The target, a DHFR domain-containing protein from Candidatus Chisholmbacteria: MKVIAIWTQSVDGYIAKRADDDLRWGKAADKQWFSKVTRGIGVVVMGRKTAELIGRPLPGRLNLVMSRKTGKSPRQILEDLENKGFKQVAICGGASIYTLWLRERLVDEVWVSIQPVIFEGGIKPVEDVEVKLEWVGQEEIGEGVVVMKYKVGY

The starting design, a 64-residue minibinder: MTEDEALDILGEIGNKIWEEIKEKYGLDELEWMNLKAKKAEDGSWILIIKYKLRGKEHTETFKV

A model of the two together, with the target as the first chain:
Amino acid sequence: MKVIAIWTQSVDGYIAKRADDDLRWGKAADKQWFSKVTRGIGVVVMGRKTAELIGRPLPGRLNLVMSRKTGKSPRQILEDLENKGFKQVAICGGASIYTLWLRERLVDEVWVSIQPVIFEGGIKPVEDVEVKLEWVGQEEIGEGVVVMKYKVGY
Amino acid sequence: MTEDEALDILGEIGNKIWEEIKEKYGLDELEWMNLKAKKAEDGSWILIIKYKLRGKEHTETFKV
Repeated sequence: MKVIAIWTQSVDGYIAKRADDDLRWGKAADKQWFSKVTRGIGVVVMGRKTAELIGRPLPGRLNLVMSRKTGKSPRQILEDLENKGFKQVAICGGASIYTLWLRERLVDEVWVSIQPVIFEGGIKPVEDVEVKLEWVGQEEIGEGVVVMKYKVGY
Repeated sequence: MTEDEALDILGEIGNKIWEEIKEKYGLDELEWMNLKAKKAEDGSWILIIKYKLRGKEHTETFKV
């Protein structure tokens, strides 16, 4: 099972301006790229707050919502997905979800799209986690957006 | 109809179900929702929405 954390951020490293950010600053090219790669993966995992911000389920994919009521750990989620025949999973945030999965040492790769904007503040993608990243590739996807792909070194 | 057009319709239907779940139970009660589109041999599209809500699995199927 390959675990890929995917997020978009400003040049200065923020995934949102604030907790209720509607993410309208994101370029269409990034939305199209995200849809294409996550449909190829087949499954996305998101926290409840991220699911509420998106406001709708993502078509063509299994949408898994992490909440306190379901109570499943990241490890249990991976076992369930393996039993369903998935080979990969996209971790799509928010920050608490990225942080949790990285702390559990479960993330294999980080794919970051960099939007051509600077916020000078907001929400960081992770908190209190230090990992080394090994560059494995990049992609220019249009509208000034660059995707950087990293392998996580634990 | 293209795959992208079928996925747009699937998303609209999925959104209606998503909003009903949110209003009646809250998204905390939804474990997962899977949205699939399959092209049938007659050229129509079969839209399949499966979800696990309050511990129970549901399936809704549409043809377009």

The site on the target includes a loop from G55 to P59, the strand from G60 to V65, and nearby charged residues such as R39, R48, K69 and K72. The binder meets it with its first helix, a loop and its first strand. All structures and changes in binding described here are computed predictions, and none is confirmed by measurement.

## Mutant 1

Q: What would you expect W18L and N34R together to do to binding, if anything?

A: Probably weaken it greatly. In the starting design, W18 on the first helix lies against the target's A51, G55, R56 and P57, while N34 on the first strand hydrogen-bonds to the backbone of the target's L62. The mutant has no reliable modelled pose. Leucine covers less surface and arginine adds bulk and charge, but either could be responsible. Both are dropped.

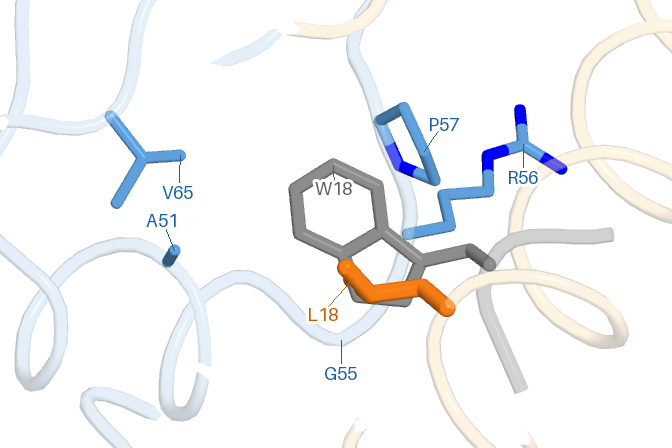
W18L near the target's A51, G55, R56 and P57, with the old side chain gray, the new one orange and target residues blue. Here and below, any dashes link polar atoms that lie close in one sampled model; the text follows the consensus of the predictions, so the two can differ.

## Mutant 2

Q: Would E41K make the binder better?

A: Probably, yes. Neither side chain at this loop position makes lasting contact with the target, so the contacts do not explain the predicted gain. E41K enters the running best.

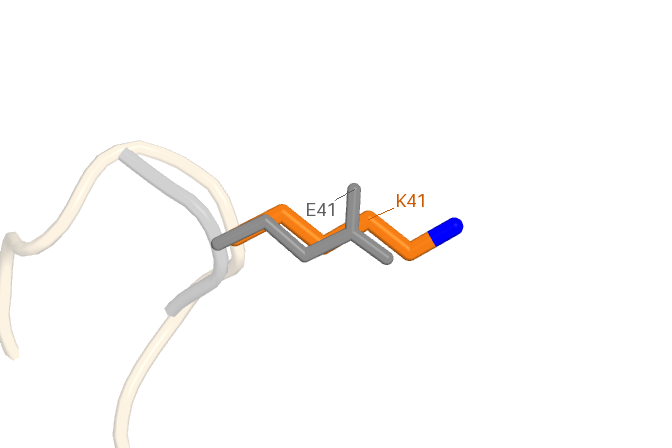
E41K, with no target residue close enough to draw.

## Mutant 3

Q: If the D4Q mutant were made, would it lose grip on the target?

A: No, its predicted grip stays about the same. In the running best, D4 on the first helix only grazes the target's R39, and glutamine does likewise. The negative charge seems to contribute little here. D4 stays.

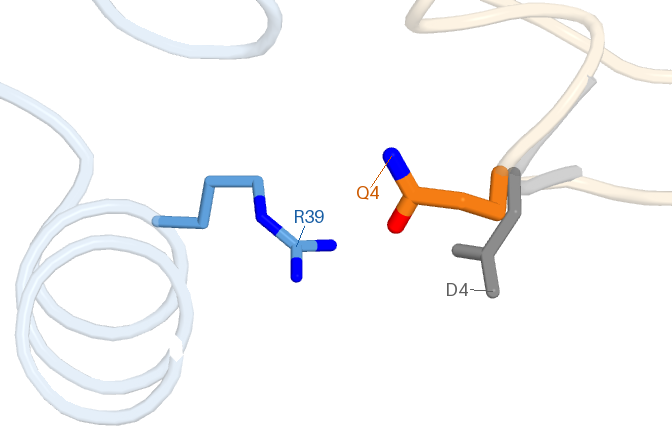
D4Q beside the target's R39.

## Mutant 4

Q: Will G11S let the binder engage the target more strongly?

A: No, far less strongly, by prediction. G11 on the first helix just brushes the target's R56 and P59. Serine rests against P59, but the binder's L7 loses the target's R39 and P59, and its L10 also leaves P59. Even a small side chain may prop the helix away from the target. G11 stays.

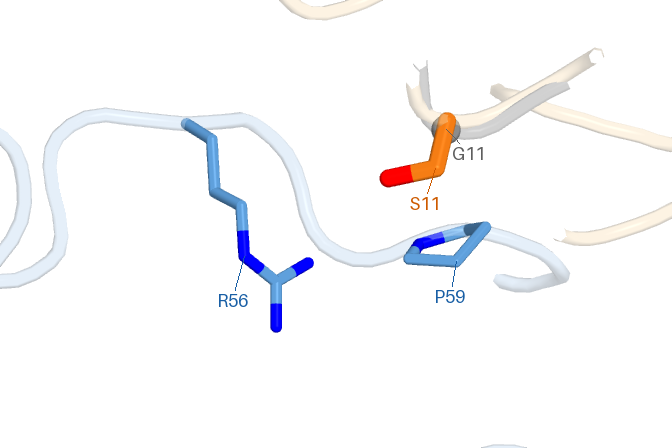
G11S with the target's R56 and P59.

## Mutant 5

Q: Would K50R tighten or loosen the grip on the target?

A: Loosen it, in the model. This second-strand position makes no sustained target contact as lysine or arginine. The binder's L10 loses its packing on the target's P59, which suggests an indirect effect of unclear origin. K50 stays.

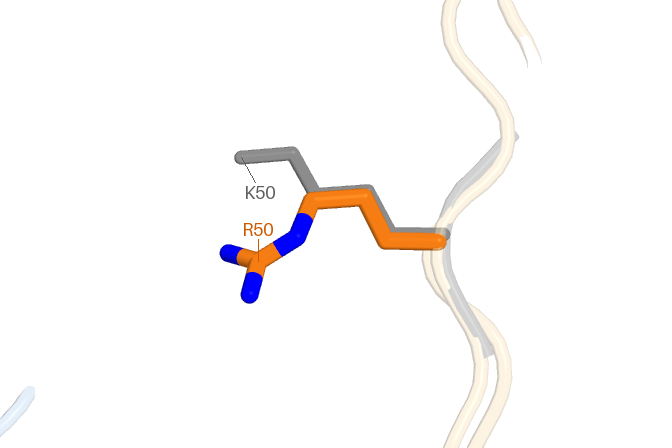
K50R, with no target residue near enough to show.

## Mutant 6

Q: Would I13K help or hurt the interaction with the target?

A: It is predicted to help. A hydrophobic side chain on the first helix becomes a charged one, but neither holds a contact with the target, leaving the gain unexplained. I13K joins E41K in the running best.

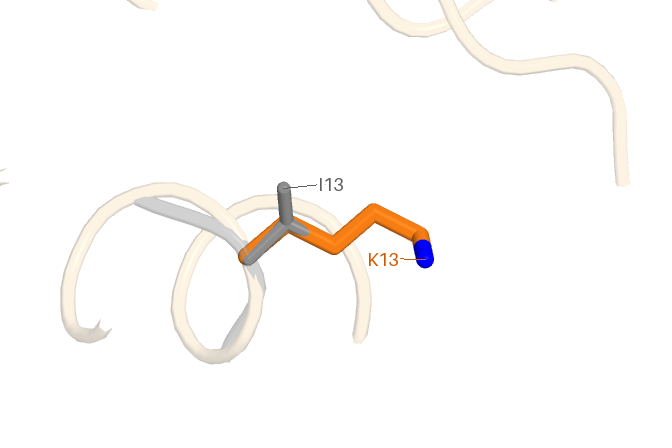
I13K, with no target residue within drawing range.

## Mutant 7

Q: What would you expect L10V and N15F together to do to binding?

A: Probably strengthen it. Both sit on the first helix. L10 packs against the target's P59, which the shorter valine hardly reaches. N15 lies against the target's R56, whereas phenylalanine covers both R56 and P57, flat surfaces that suit an aromatic ring. The binder's E12 also gains a salt bridge to R56, while its L35 loses a backbone hydrogen bond to the target's R61. Neither replacement can be credited alone, and both enter the running best.

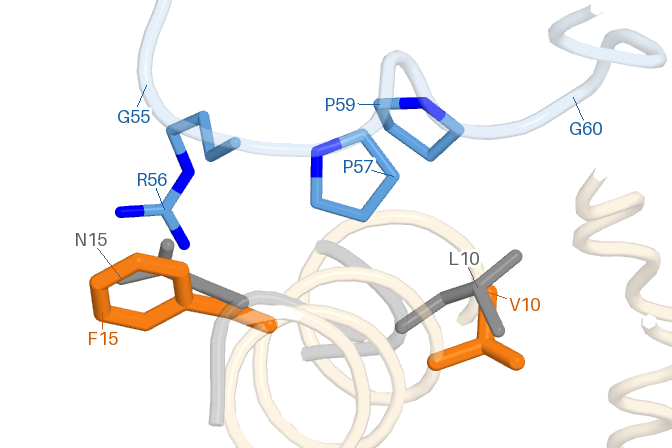
N15F and L10V with the target's R56, P57 and P59.

## Mutant 8

Q: Would D28N make the binder better?

A: Probably not; it looks unchanged. In the binder's loop, D28 packs against the target's R48 and K69 and makes a backbone hydrogen bond with its S67. Asparagine keeps the R48 and S67 contacts, adds a hydrogen bond to R48 and loses K69. The gain and loss may cancel. D28 stays.

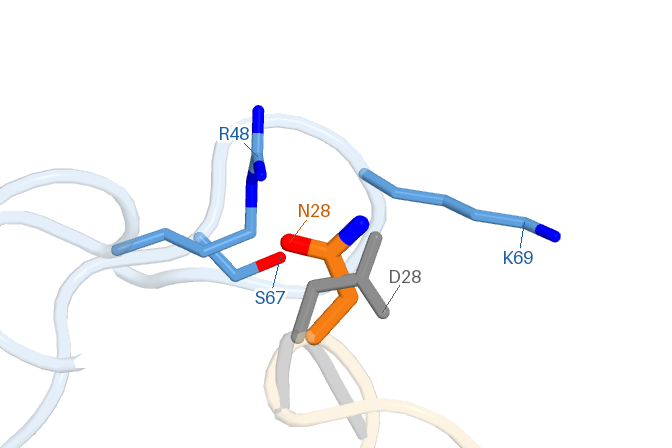
D28N among the target's R48, S67 and K69.

## Mutant 9

Q: If the L35E mutant were made, would it lose grip on the target?

A: Yes, its predicted grip loosens sharply. L35 on the first strand lies against the target's P57 and P59 and pairs backbones with its G60. Glutamate keeps these contacts, but the binder's L7 leaves P59, F15 leaves P57, and M33 loses a hydrogen bond to the target's N63. Burying a charge against nonpolar prolines probably unsettles the surrounding packing. L35 stays.

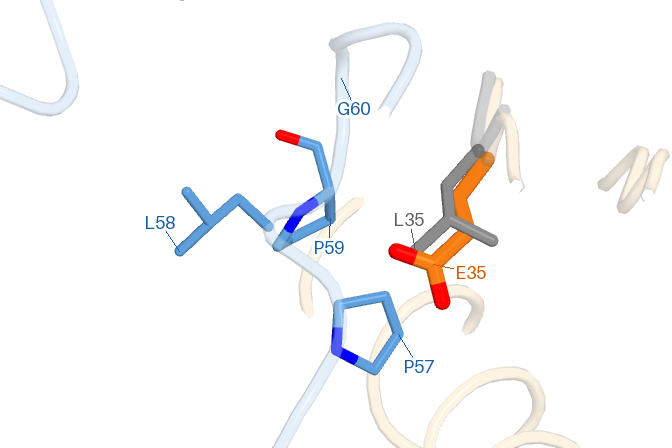
L35E against the target's P57, P59 and G60.

## Mutant 10

Q: Will L7R let the binder engage the target more strongly?

A: No, it is expected to bind much less strongly. L7 on the first helix packs against the target's R39 and P59. Arginine reaches both but puts a positive charge beside R39, and the salt bridge that the binder's D4 makes with R39 in the running best disappears. Repulsion is the likely cause. L7 stays.

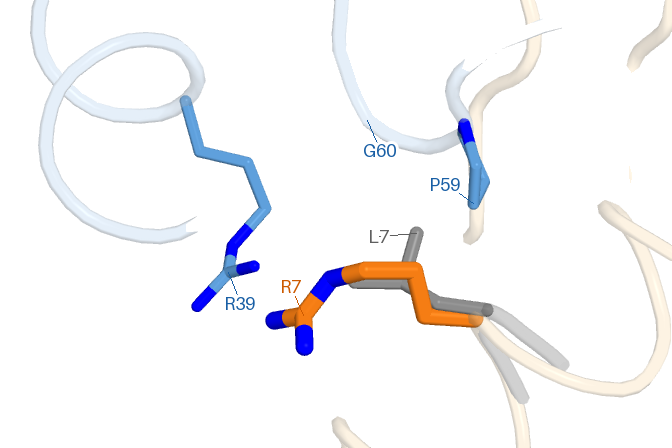
L7R near the target's R39 and P59.

## Mutant 11

Q: Would F15Y tighten or loosen the grip on the target?

A: Neither, likely. Tyrosine covers the target's R56 and P57 as phenylalanine does, so the ring appears to do the work while the hydroxyl adds little. F15 stays.

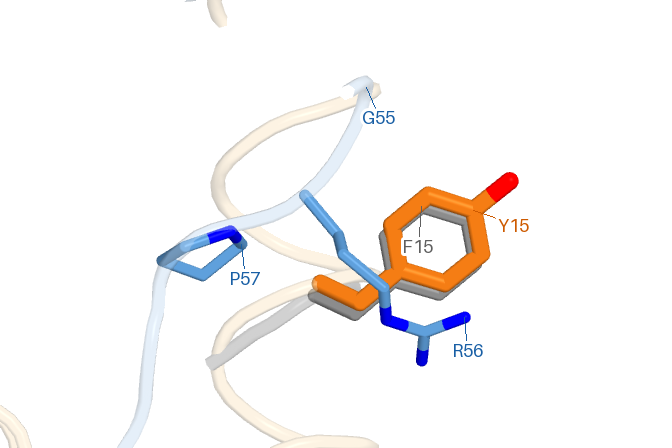
F15Y over the target's R56 and P57.

## Mutant 12

Q: Would G14E help or hurt the interaction with the target?

A: It is predicted to hurt badly. G14 on the first helix lightly touches the target's P57, and with glutamate the complex has no dependable pose. There is probably too little room for a side chain between helix and proline. G14 stays.

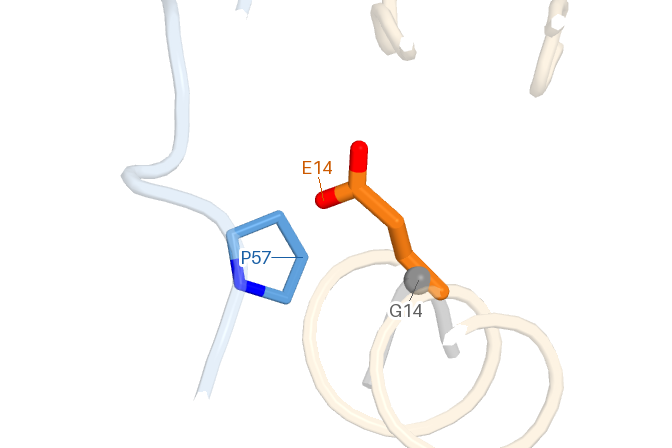
G14E beside the target's P57.

## Mutant 13

Q: What would you expect V10W to do to binding, if anything?

A: Probably weaken it greatly. V10 skims the target's P59, whereas tryptophan finds no lasting target contact. The binder's D4 now packs against the target's R39 and its D8 forms a salt bridge there, but E12 loses its bridge to the target's R56 and N34 its hydrogen bond to the target's L62. The bulky ring seems to shift how the binder sits. V10 stays.

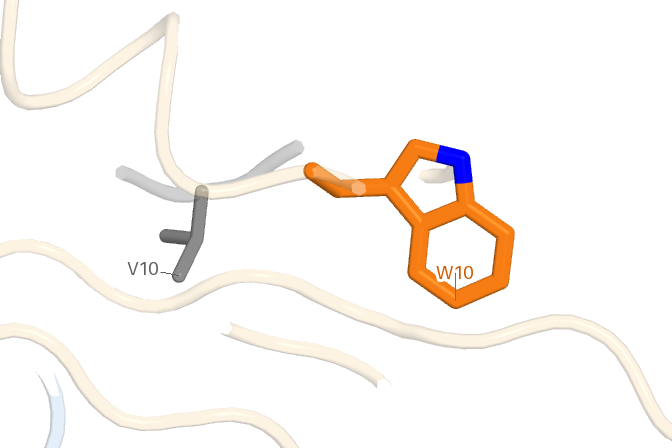
V10W, with the old binder laid onto the new pose and no target residue close enough to draw.

## Mutant 14

Q: Would E12D make the binder better?

A: Probably not; it looks much the same. Both acids form a salt bridge from the first helix to the target's R56, whose flexible side chain can presumably accommodate either length. E12 stays.

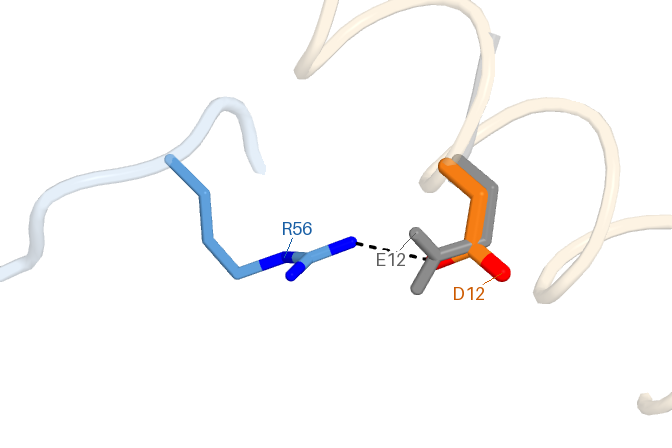
E12D with the target's R56.

## Mutant 15

Q: If a mutant with V10L and G14W were made, would it lose grip on the target?

A: Yes, its modelled grip is far looser. V10 and G14 lightly touch the target's P59 and P57 respectively, and the mutant yields no trustworthy pose. The replacements are not separated, but earlier designs accommodate L10 and G14E also fares badly, so crowding by tryptophan is the likelier cause. Both are dropped.

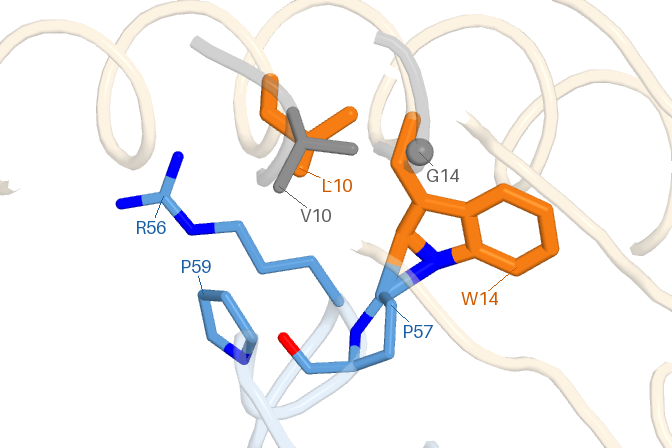
G14W and V10L near the target's R56, P57 and P59.

## Mutant 16

Q: Will F15N and W18Y let the binder engage the target more strongly?

A: No, far less strongly, according to the prediction. Asparagine at 15 keeps the target's R56 but gives up its P57. Tyrosine at 18 keeps the target's G55, R56 and P57 but no longer reaches its A51. The binder's M33 also loses a hydrogen bond to the target's N63. Reduced coverage of the target's loop is a plausible cause, though each replacement's share is unknown. Both are dropped.

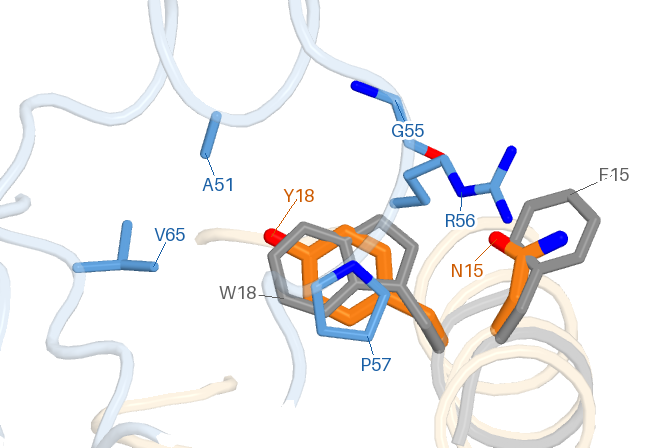
W18Y and F15N with the target's A51, G55, R56 and P57.

## The overall best

The best design is mutant 7, which carries L10V, I13K, N15F and E41K. It is predicted to bind far better than the starting design, with a confidently modelled interface.

Its sequence: MTEDEALDIVGEKGFKIWEEIKEKYGLDELEWMNLKAKKAKDGSWILIIKYKLRGKEHTETFKV

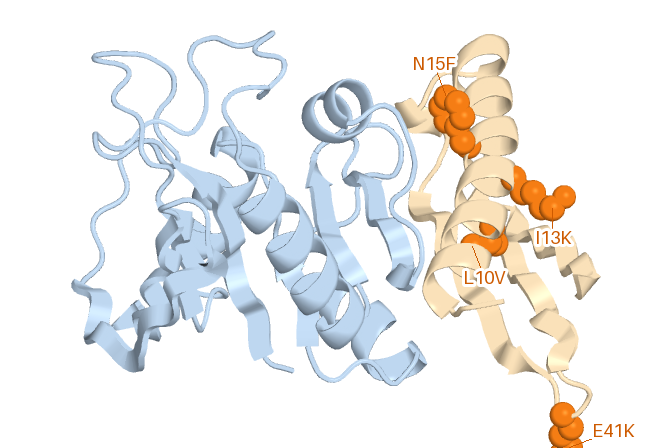
The final complex, with the target pale blue, the binder pale orange and the side chains that differ from the start as orange spheres.

## What this target wants

The predictions favor close, nonpolar coverage of the target's loop from G55 to P59. On the binder, that means leucines at 7 and 35 against the prolines, phenylalanine or tyrosine at 15, and tryptophan at 18, although 18 is only ever changed alongside another position. Glycines at 11 and 14 appear to let the helix lie close, and position 10 accommodates valine or leucine.

The binder's first strand pairs with the target's through the backbones of E31, M33 and L35, while W32 covers the target's L62 and L64. Around the edge, binder acids meet target bases: D4 with R39, E12 with R56, E29 with K69 and E31 with K72. Where tested, this edge is forgiving, accepting glutamine at 4, aspartate at 12 and asparagine at 28. Away from the interface, the predictions favor lysine at 13, 41 and 50, for reasons the contacts leave open.

The predictions argue against adding side chains at 11 or 14, tryptophan at 10, a negative charge at 35 against the prolines, and a positive charge at 7 beside the target's R39.